Reading a nanobody interface on a mussel SCAN box domain-containing protein

One lysine stands out in this binding site. It sits in a loop and offers a positive charge, while much of the surface around it is oily: valine, proline and leucine side chains carried on helices. The protein is the SCAN box domain-containing protein from the mussel Mytilus coruscus, and the sequence used here may be one domain of it. The binder is a nanobody, a single antibody domain that reaches its target mainly through three loops, CDR1, CDR2 and CDR3. Every structure and every ranking below was computed; none has been tested in the laboratory.

Target sequence: MDMPKWMSELVEKGGSVTECLTLWNEIQATEREERAAARDLKRVEMEREICMRELEIKEKEIAAQQALGVAAPVTSKDQKYSKLPKFIEGQDLDVFLKSFEKLATLHKWAKSEWPVRIVPLLSGKALEAYSRLSDADGGNYDKIKDAILKRYELTAEAYWEKISVCYSGKRRVI

Starting nanobody: QVQLVESGGGLVQAGGSLRLSCAASGSISGIILMGWYRQAPGKQRELVAAILSAGVTFYADSVKGRFTLSRDNAKNTVYLQMNSLKPEDTAVYYCNVLKDTDYWGQGTQVTVSS

Backbone model:
Amino acid sequence: MDMPKWMSELVEKGGSVTECLTLWNEIQATEREERAAARDLKRVEMEREICMRELEIKEKEIAAQQALGVAAPVTSKDQKYSKLPKFIEGQDLDVFLKSFEKLATLHKWAKSEWPVRIVPLLSGKALEAYSRLSDADGGNYDKIKDAILKRYELTAEAYWEKISVCYSGKRRVI
Amino acid sequence: QVQLVESGGGLVQAGGSLRLSCAASGSISGIILMGWYRQAPGKQRELVAAILSAGVTFYADSVKGRFTLSRDNAKNTVYLQMNSLKPEDTAVYYCNVLKDTDYWGQGTQVTVSS
């Protein structure tokens, strides 16, 4: 309702009311888009945190039941609670991968299943990195993870390679 | 830019069989995953079976040993052979293809009567 001060000053200096309103509308639209994107990212991060917290609670409940020697027959299959949201741009990739690995481990998925479980959660640069793998590598979770990390330059291997070149840290790893 | 043509749904008695098919056409180079999801009324959509281009297959525990996913690479078609059907298999079955994004079929109803 009240014009911004900058717009009132432009009109007072002989600026076009139409051009000022057009510029103001463009600024408002951009701000709405930025706020919407920030809310979406915050929502997805909250959904991931809730998913991981629920898994921790379930893990503790199972441990407590085992300690009492009473097993409730609860089928904790992945279809029920595999609700890790898709990875979207702006999220921390390392946190996403660790969340997936915890989900997979707590649900006791065979490692051979991990590729078909994580690939639907990928998008953007992560999905592009996957698509460049050979068929042989695309069925191997460790190769998938390495390809994604390298695409985002977050790989520990790239970081350690730079450090190793500088300090010649040769290690024998068996 | 990927078109999916589903077929094979219908009504069948418990213990019977159905075969679903899904043919992908259009910009089909670089398909990463093909498979089937299902959604029963009042339930969340669940992955039933999928195959990566790498050849890795997945089956939900509820369908292992009864459902078989196969792929004809020349036709870019996947088939879901559903044997020993149970009333709890009643759902809308959706074909899914992952390439640059997810592509979905319109869904086909499978109804298993007791």

Residues are numbered sequentially along each chain as shown, not by an antibody numbering scheme. The lysine is the target's Lys86, and in the starting model the binder's Asp102, in CDR3, forms a salt bridge with it. The rest of the interface is mostly oily. From CDR1, Ile32 lies against the target's Leu127, Tyr130 and Ser131, and Leu33 against Pro120. From CDR2, Leu52 meets Pro115, Val116 and Val119; Ala54 meets Asp135 and Gly138; Val56 meets Gly139; and Phe58 covers Val116 and Arg117. Leu98, in CDR3, rests on Val119 and Leu127. Asp61, in the framework, touches Lys77. In each round, one or two swaps were made to the running best, and the result was compared with it.

The first round was A54G, in CDR2. The variant ranked better and became the running best. Ala54 had rested on the target's Asp135 and Gly138; Gly54, with no side chain beyond a hydrogen, kept only a light touch on Asp135. The contacts therefore shrank while the predicted interaction improved, so they do not explain the gain. A smaller residue may simply suit this spot better.

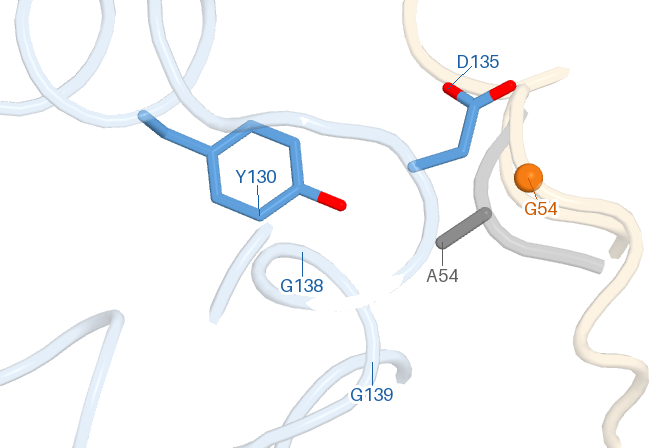
Close-up of A54G, with the old side chain in gray, the new one in orange and the target's Tyr130, Asp135, Gly138 and Gly139 in blue. The close-ups each come from a single predicted structure, whose polar contacts are dashed; the text follows the consensus of the predictions, so the two can differ.

The next round paired I32H in CDR1 with D100E in CDR3. It ranked far worse, and the running best stayed as it was. Ile32 had been seated against Leu127, Tyr130 and Ser131 of the target, while Asp100 made only slight contact with Leu127. With both swaps in place the model could not settle on a reliable placement, so no new contacts can be read. Histidine is more polar than isoleucine and probably a poorer partner for Leu127, but the pairing leaves the blame unassigned.

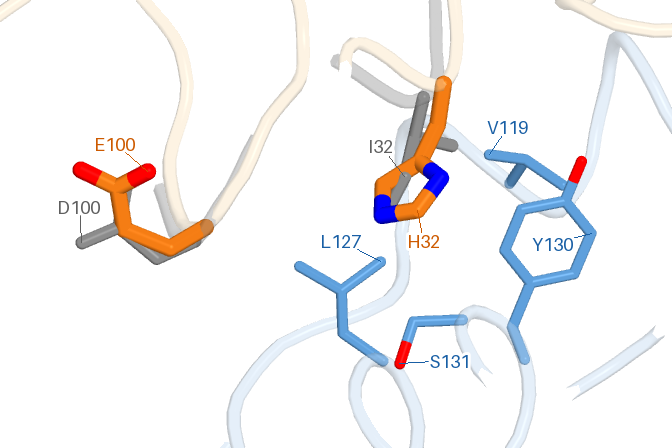
Close-up of I32H and D100E, with the target's Val119, Leu127, Tyr130 and Ser131.

Then came L52T with S53R, neighbors in CDR2. The modelled interaction became far weaker, and neither swap was kept. Leu52 had covered the target's Pro115, Val116 and Val119, and Ser53 had lightly brushed Asp135. Threonine is smaller and more polar than leucine, so it likely gives that oily trio less to hold. Arginine's positive charge might have been expected to suit Asp135, yet the pair together left no dependable pose, and their effects cannot be separated.

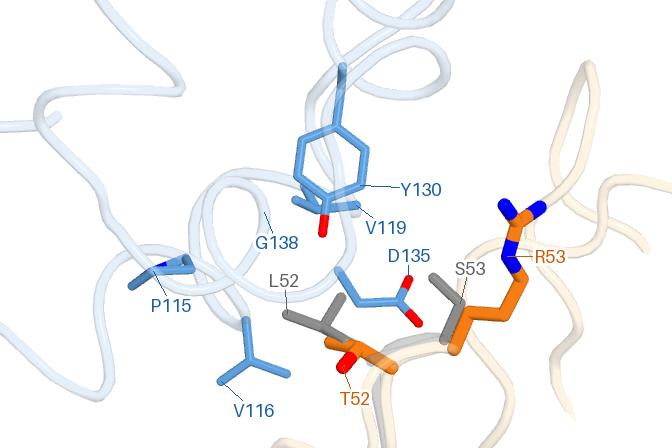
Close-up of L52T and S53R, laid onto the earlier design's pose, with the target's Pro115, Val116, Val119, Tyr130, Asp135 and Gly138.

G30D, in CDR1, was tried alone. It ranked worse, and the running best was unchanged. Neither Gly30 nor Asp30 had a steady contact with the target. The recorded change lay elsewhere: a hydrogen bond from the backbone of the binder's Arg45 to the target's Lys83 was lost. That loss may have contributed, but nothing in the contacts shows how position 30 would have caused it.

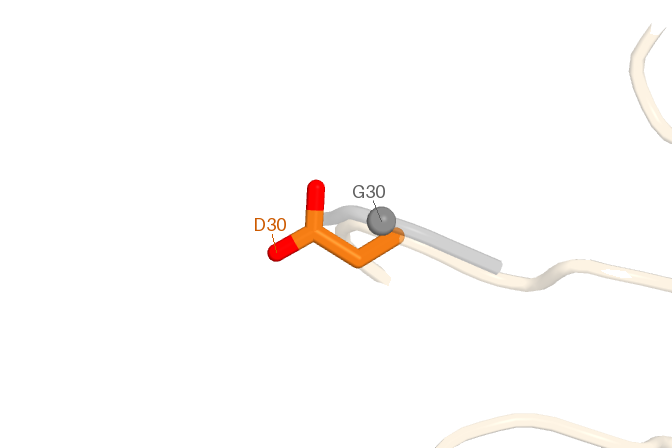
Close-up of G30D, where no target residue is close enough to be drawn.

At the far end of CDR2, F58Y ranked about the same as the running best and was not carried forward. Phe58 had lain over the target's Val116 and Arg117. Tyr58 stayed on both and added hydrogen bonds to Asp78 and Arg117, as its hydroxyl group allows. On paper that is a richer set of contacts, yet it brought no predicted advantage, and the contacts do not say why.

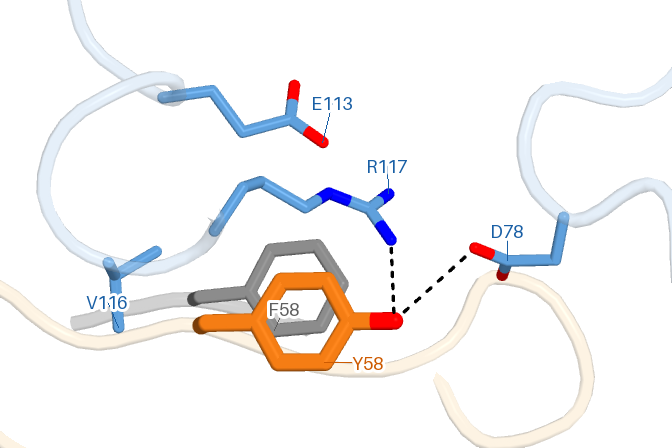
Close-up of F58Y, with the target's Asp78, Glu113, Val116 and Arg117.

Position 58 was changed again in F58W, this time together with D102E in CDR3. The pair ranked far worse and was dropped. Phe58 had its place on Val116 and Arg117, and Asp102 its salt bridge with the target's Lys86. Glutamate keeps the negative charge but is longer, and tryptophan is bulkier than phenylalanine, so either change of size could have disturbed the fit. The model gave no trustworthy pose from which to choose between them.

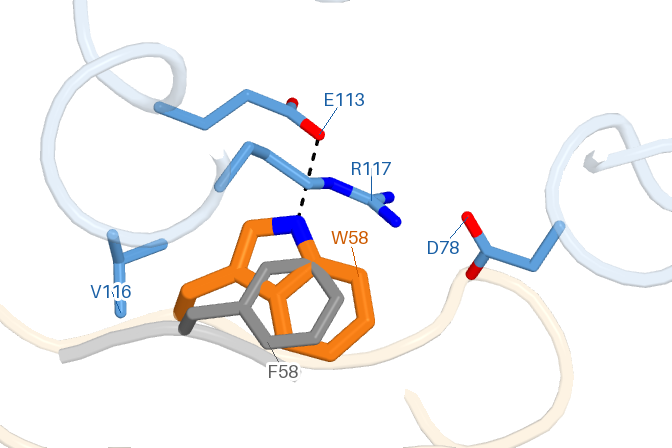
Close-up of F58W, with the target's Asp78, Glu113, Val116 and Arg117.

L33R, in CDR1, was a single swap. The predicted interaction became far weaker, and Leu33 stayed. Leucine had rested against the target's Pro120, one oily surface on another. Arginine brings a long, positively charged side chain, which is costly to bury against such a surface; that is the likely reason the model lost its grip on a definite binding pose.

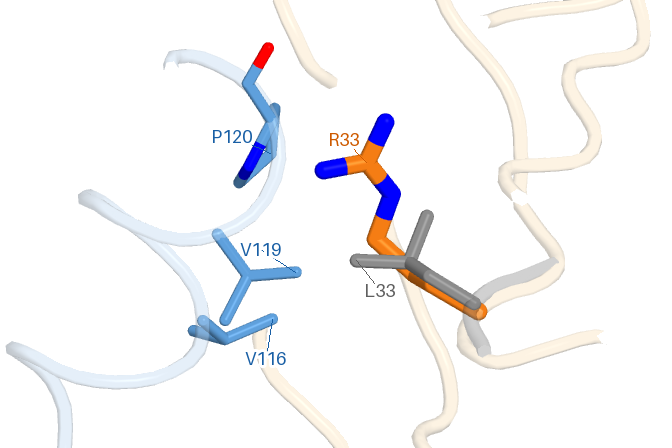
Close-up of L33R, laid onto the earlier design's pose, with the target's Val116, Val119 and Pro120.

S53Y, in CDR2, was also made alone. It ranked far worse, and Ser53 was retained. Serine had made only slight contact with the target's Asp135, so little direct interaction was at stake. Tyrosine is much larger, and its bulk probably could not be accommodated here. No reliable pose emerged to show where the ring would go.

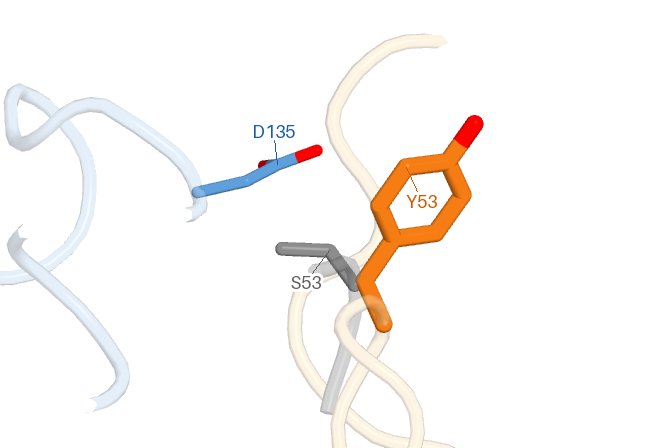
Close-up of S53Y, with the target's Asp135.

The following round joined I32L in CDR1 to K99E in CDR3. It ranked worse, though not drastically, and neither swap was kept. Leu32 held the same target partners as Ile32 had: Leu127, Tyr130 and Ser131. Glu99, like Lys99 before it, made only slight contact with Leu127. K99E does reverse a charge, but with the listed contacts intact, they cannot explain the drop or assign it to one swap.

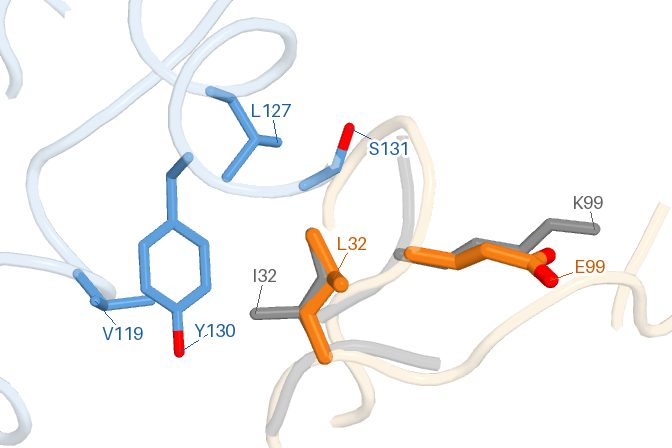
Close-up of I32L and K99E, with the target's Val119, Leu127, Tyr130 and Ser131.

F58V, in CDR2, was tried with D102S, in CDR3. The result ranked far worse, and the running best stood. Serine has no charge with which to maintain the salt bridge that Asp102 made to the target's Lys86, and this is a plausible source of the damage. Valine is also smaller than the phenylalanine that had covered Val116 and Arg117. Without a dependable pose, the two losses cannot be weighed against each other.

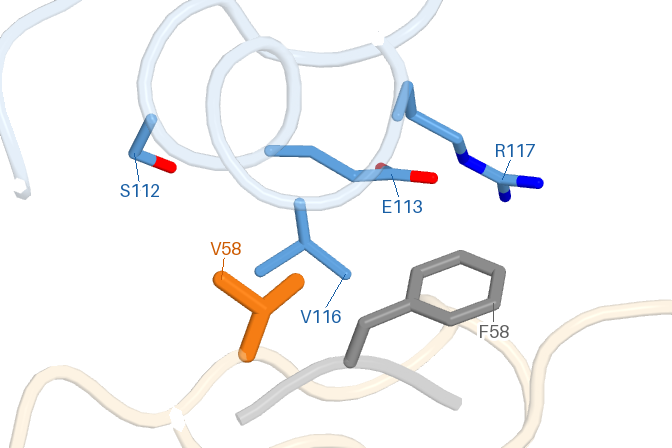
Close-up of F58V, with the target's Ser112, Glu113, Val116 and Arg117.

Another pair was L52Y in CDR2 and D100M in CDR3. The modelled interaction became far weaker, and both swaps were discarded. Leu52 had been nestled against the target's Pro115, Val116 and Val119; Asp100 had made little more than glancing contact with Leu127. Tyrosine is larger than leucine and carries a polar hydroxyl, so it may fit that oily group poorly. Methionine at 100 remains a possible contributor, since the placement was again unreliable.

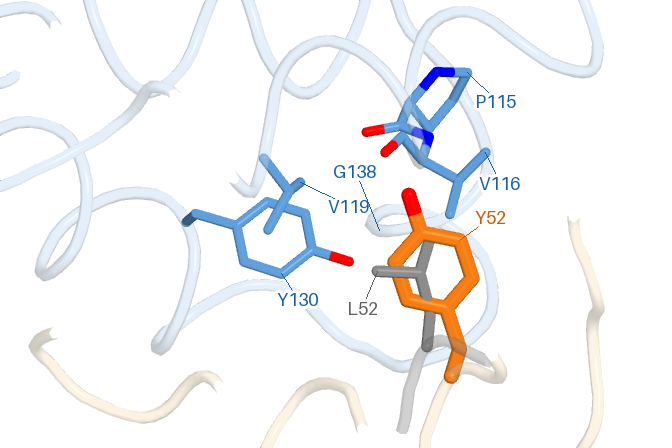
Close-up of L52Y, laid onto the earlier design's pose, with the target's Pro115, Val116, Val119, Tyr130 and Gly138.

L33M returned to CDR1. It ranked about the same as the running best, so Leu33 remained. Met33 kept the contact with the target's Pro120 and reached Val116 as well, while the binder's Phe58 picked up Glu113. Against that, Leu52 lost Pro115, and the Arg45 backbone hydrogen bond to Lys83 disappeared. Methionine is also oily and uncharged, which probably explains why it was tolerated.

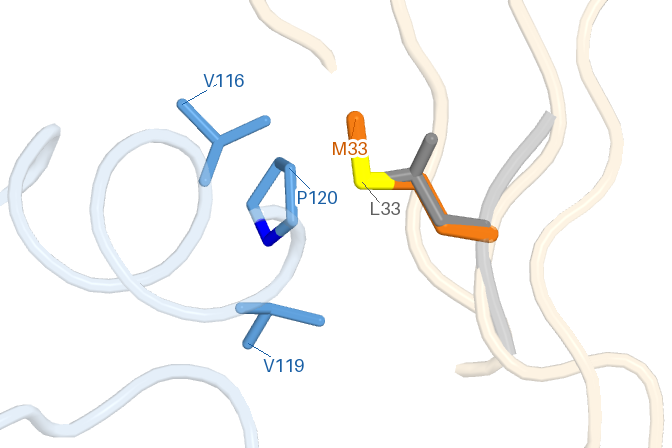
Close-up of L33M, with the target's Val116, Val119 and Pro120.

The next pair was G54K, in CDR2, and D102Y, in CDR3. It ranked far worse and was not carried forward. Gly54 had made just a light touch on the target's Asp135, whereas Asp102 held the salt bridge with Lys86. Tyrosine lacks the negative charge that bridge needs, a likely cost. Lysine at 54 could in principle be drawn to Asp135, but no confident placement showed such a contact, and the swaps were never separated.

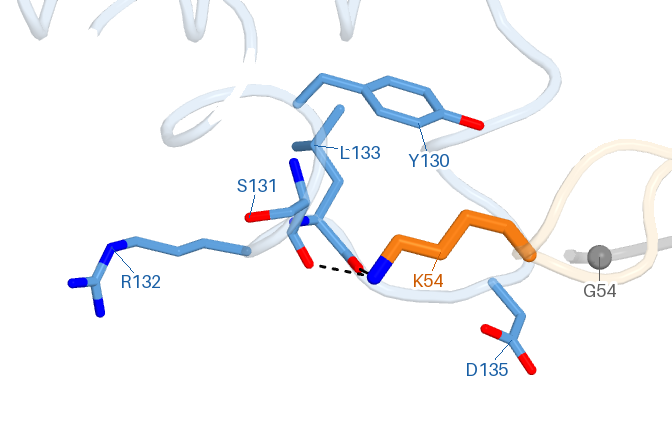
Close-up of G54K, with the target's Tyr130, Ser131, Arg132, Leu133 and Asp135.

L33I, in CDR1, was then combined with S53T, in CDR2. Despite looking mild, the pair ranked far worse, and the running best was kept. Leu33 had lain on Pro120 of the target, and Ser53 had lightly met Asp135. Isoleucine is as oily as leucine, and threonine is only a little larger than serine. The old contacts do not explain so large a fall, and the variant's pose was too uncertain to help.

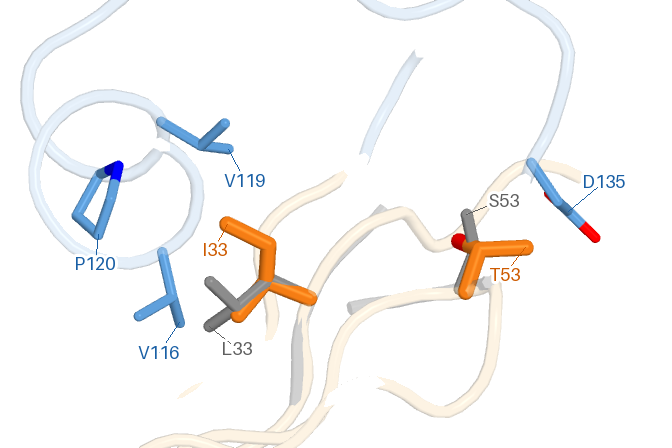
Close-up of L33I and S53T, laid onto the earlier design's pose, with the target's Val116, Val119, Pro120 and Asp135.

I32L appeared again, now with F58N in CDR2. This variant ranked better and became the running best, carrying both swaps forward along with Gly54. Leu32 kept Ile32's contacts with the target's Leu127, Tyr130 and Ser131. Asn58 still lay on Val116 and Arg117, and its polar side chain added a hydrogen bond to Arg117. Val56 of the binder also gained contact with Val116. These additions may have helped, but the gain belongs to the pair.

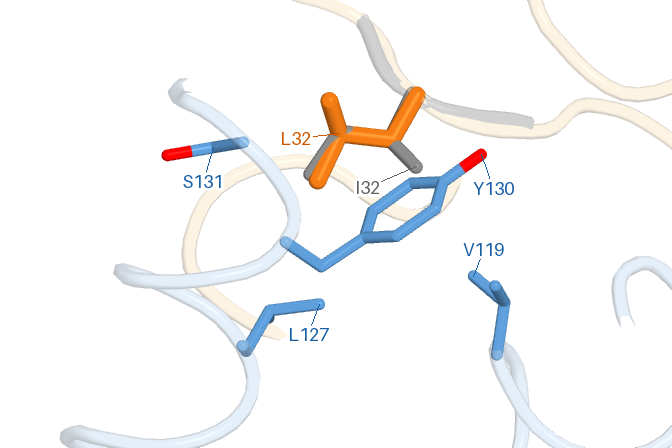
Close-up of I32L, with the target's Val119, Leu127, Tyr130 and Ser131.

The following round made two swaps within CDR2, A50I and V56I. It ranked better and replaced the running best. Ala50 had only grazed the target's Val116; Ile50 settled against both Val116 and Pro120. Val56 had rested on Val116, and Ile56 covered Val116 and Gly139. Asp61 lost its contact with Lys77, evidently without cancelling the predicted gain. Larger oily side chains probably suit this oily surface, though the share due to each swap is unknown.

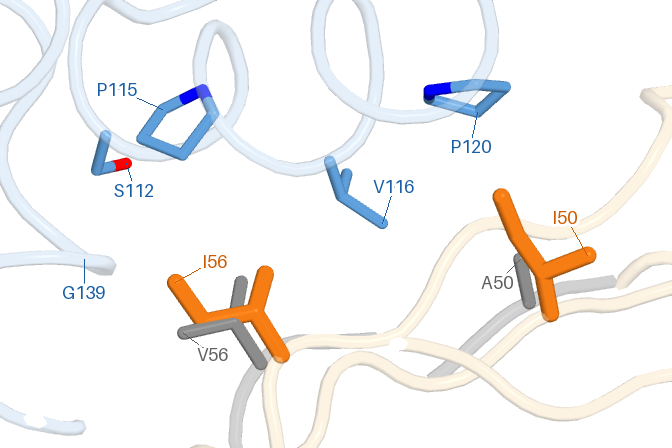
Close-up of V56I and A50I, with the target's Ser112, Pro115, Val116, Pro120 and Gly139.

L98F, in CDR3, was a single swap on that design. It ranked far worse, and Leu98 stayed. Leucine had been resting on the target's Val119 and Leu127. Phenylalanine is oily too, so loss of oily character is not the issue; its larger, flat ring probably does not fit where leucine did. The model offered no reliable pose to confirm this.

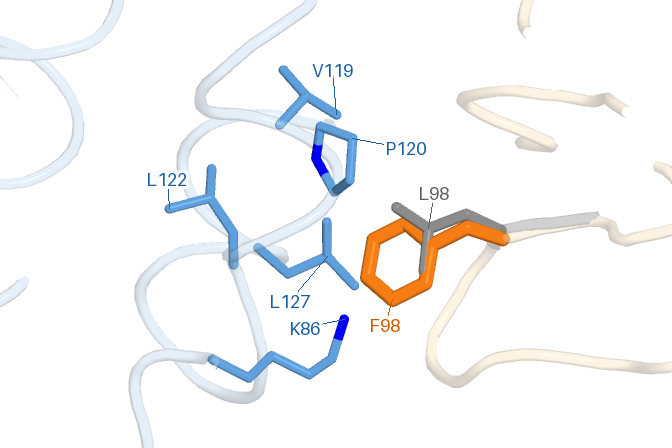
Close-up of L98F, laid onto the earlier design's pose, with the target's Lys86, Val119, Pro120, Leu122 and Leu127.

With the rounds complete, the overall best is the design that carries I32L, A50I, A54G, V56I and F58N. It ranked far better than the starting nanobody, and its interface was modelled with confidence. Asp102 still bridges to the target's Lys86, and Ser53 now forms a hydrogen bond with Asp135. Asn58 remains on Val116 and Arg117, though its hydrogen bond to Arg117 is not among the final contacts. Two blemishes remain: the binder's Asp61 lies close to the target's Asp78, and its Lys64 close to Arg117, each a pairing of like charges.

Final nanobody: QVQLVESGGGLVQAGGSLRLSCAASGSISGILLMGWYRQAPGKQRELVAIILSGGITNYADSVKGRFTLSRDNAKNTVYLQMNSLKPEDTAVYYCNVLKDTDYWGQGTQVTVSS

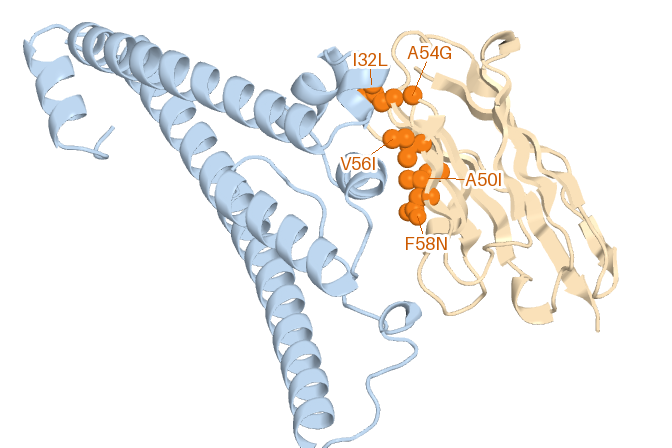
The whole final complex, with the target in pale blue, the binder in pale orange and the side chains that differ from the start as orange spheres.

What the predictions favor is a binder that covers the target's oily helical surface with side chains of the right size and meets Lys86 with a negative charge. At position 32, leucine and isoleucine both reach Leu127, Tyr130 and Ser131; histidine appeared only in a failed pair. At 33, leucine or methionine suits Pro120, while arginine is strongly disfavored and isoleucine remains uncertain. Leu52 and Leu98 look worth keeping: phenylalanine at 98 was clearly disfavored by itself, whereas the alternatives at 52 were tested only in company. Isoleucine at 50 and 56 is favored as a pair, around Val116.

Elsewhere in CDR2, small residues are the safer choice. Glycine was preferred to alanine at 54, and serine at 53 outdid tyrosine by a wide margin. Position 58 is more permissive: phenylalanine and tyrosine ranked alike, and asparagine was part of an improvement, while tryptophan and valine failed only alongside changes at 102. For the same reason, the case for Asp102 is strong in its chemistry but not isolated, since every replacement there came with a second swap. The predictions therefore advise keeping that aspartate, avoiding charge against Pro120 and bulk at 53 or 98, and not counting contacts alone: A54G improved the ranking with fewer, and F58Y gained hydrogen bonds without improving it.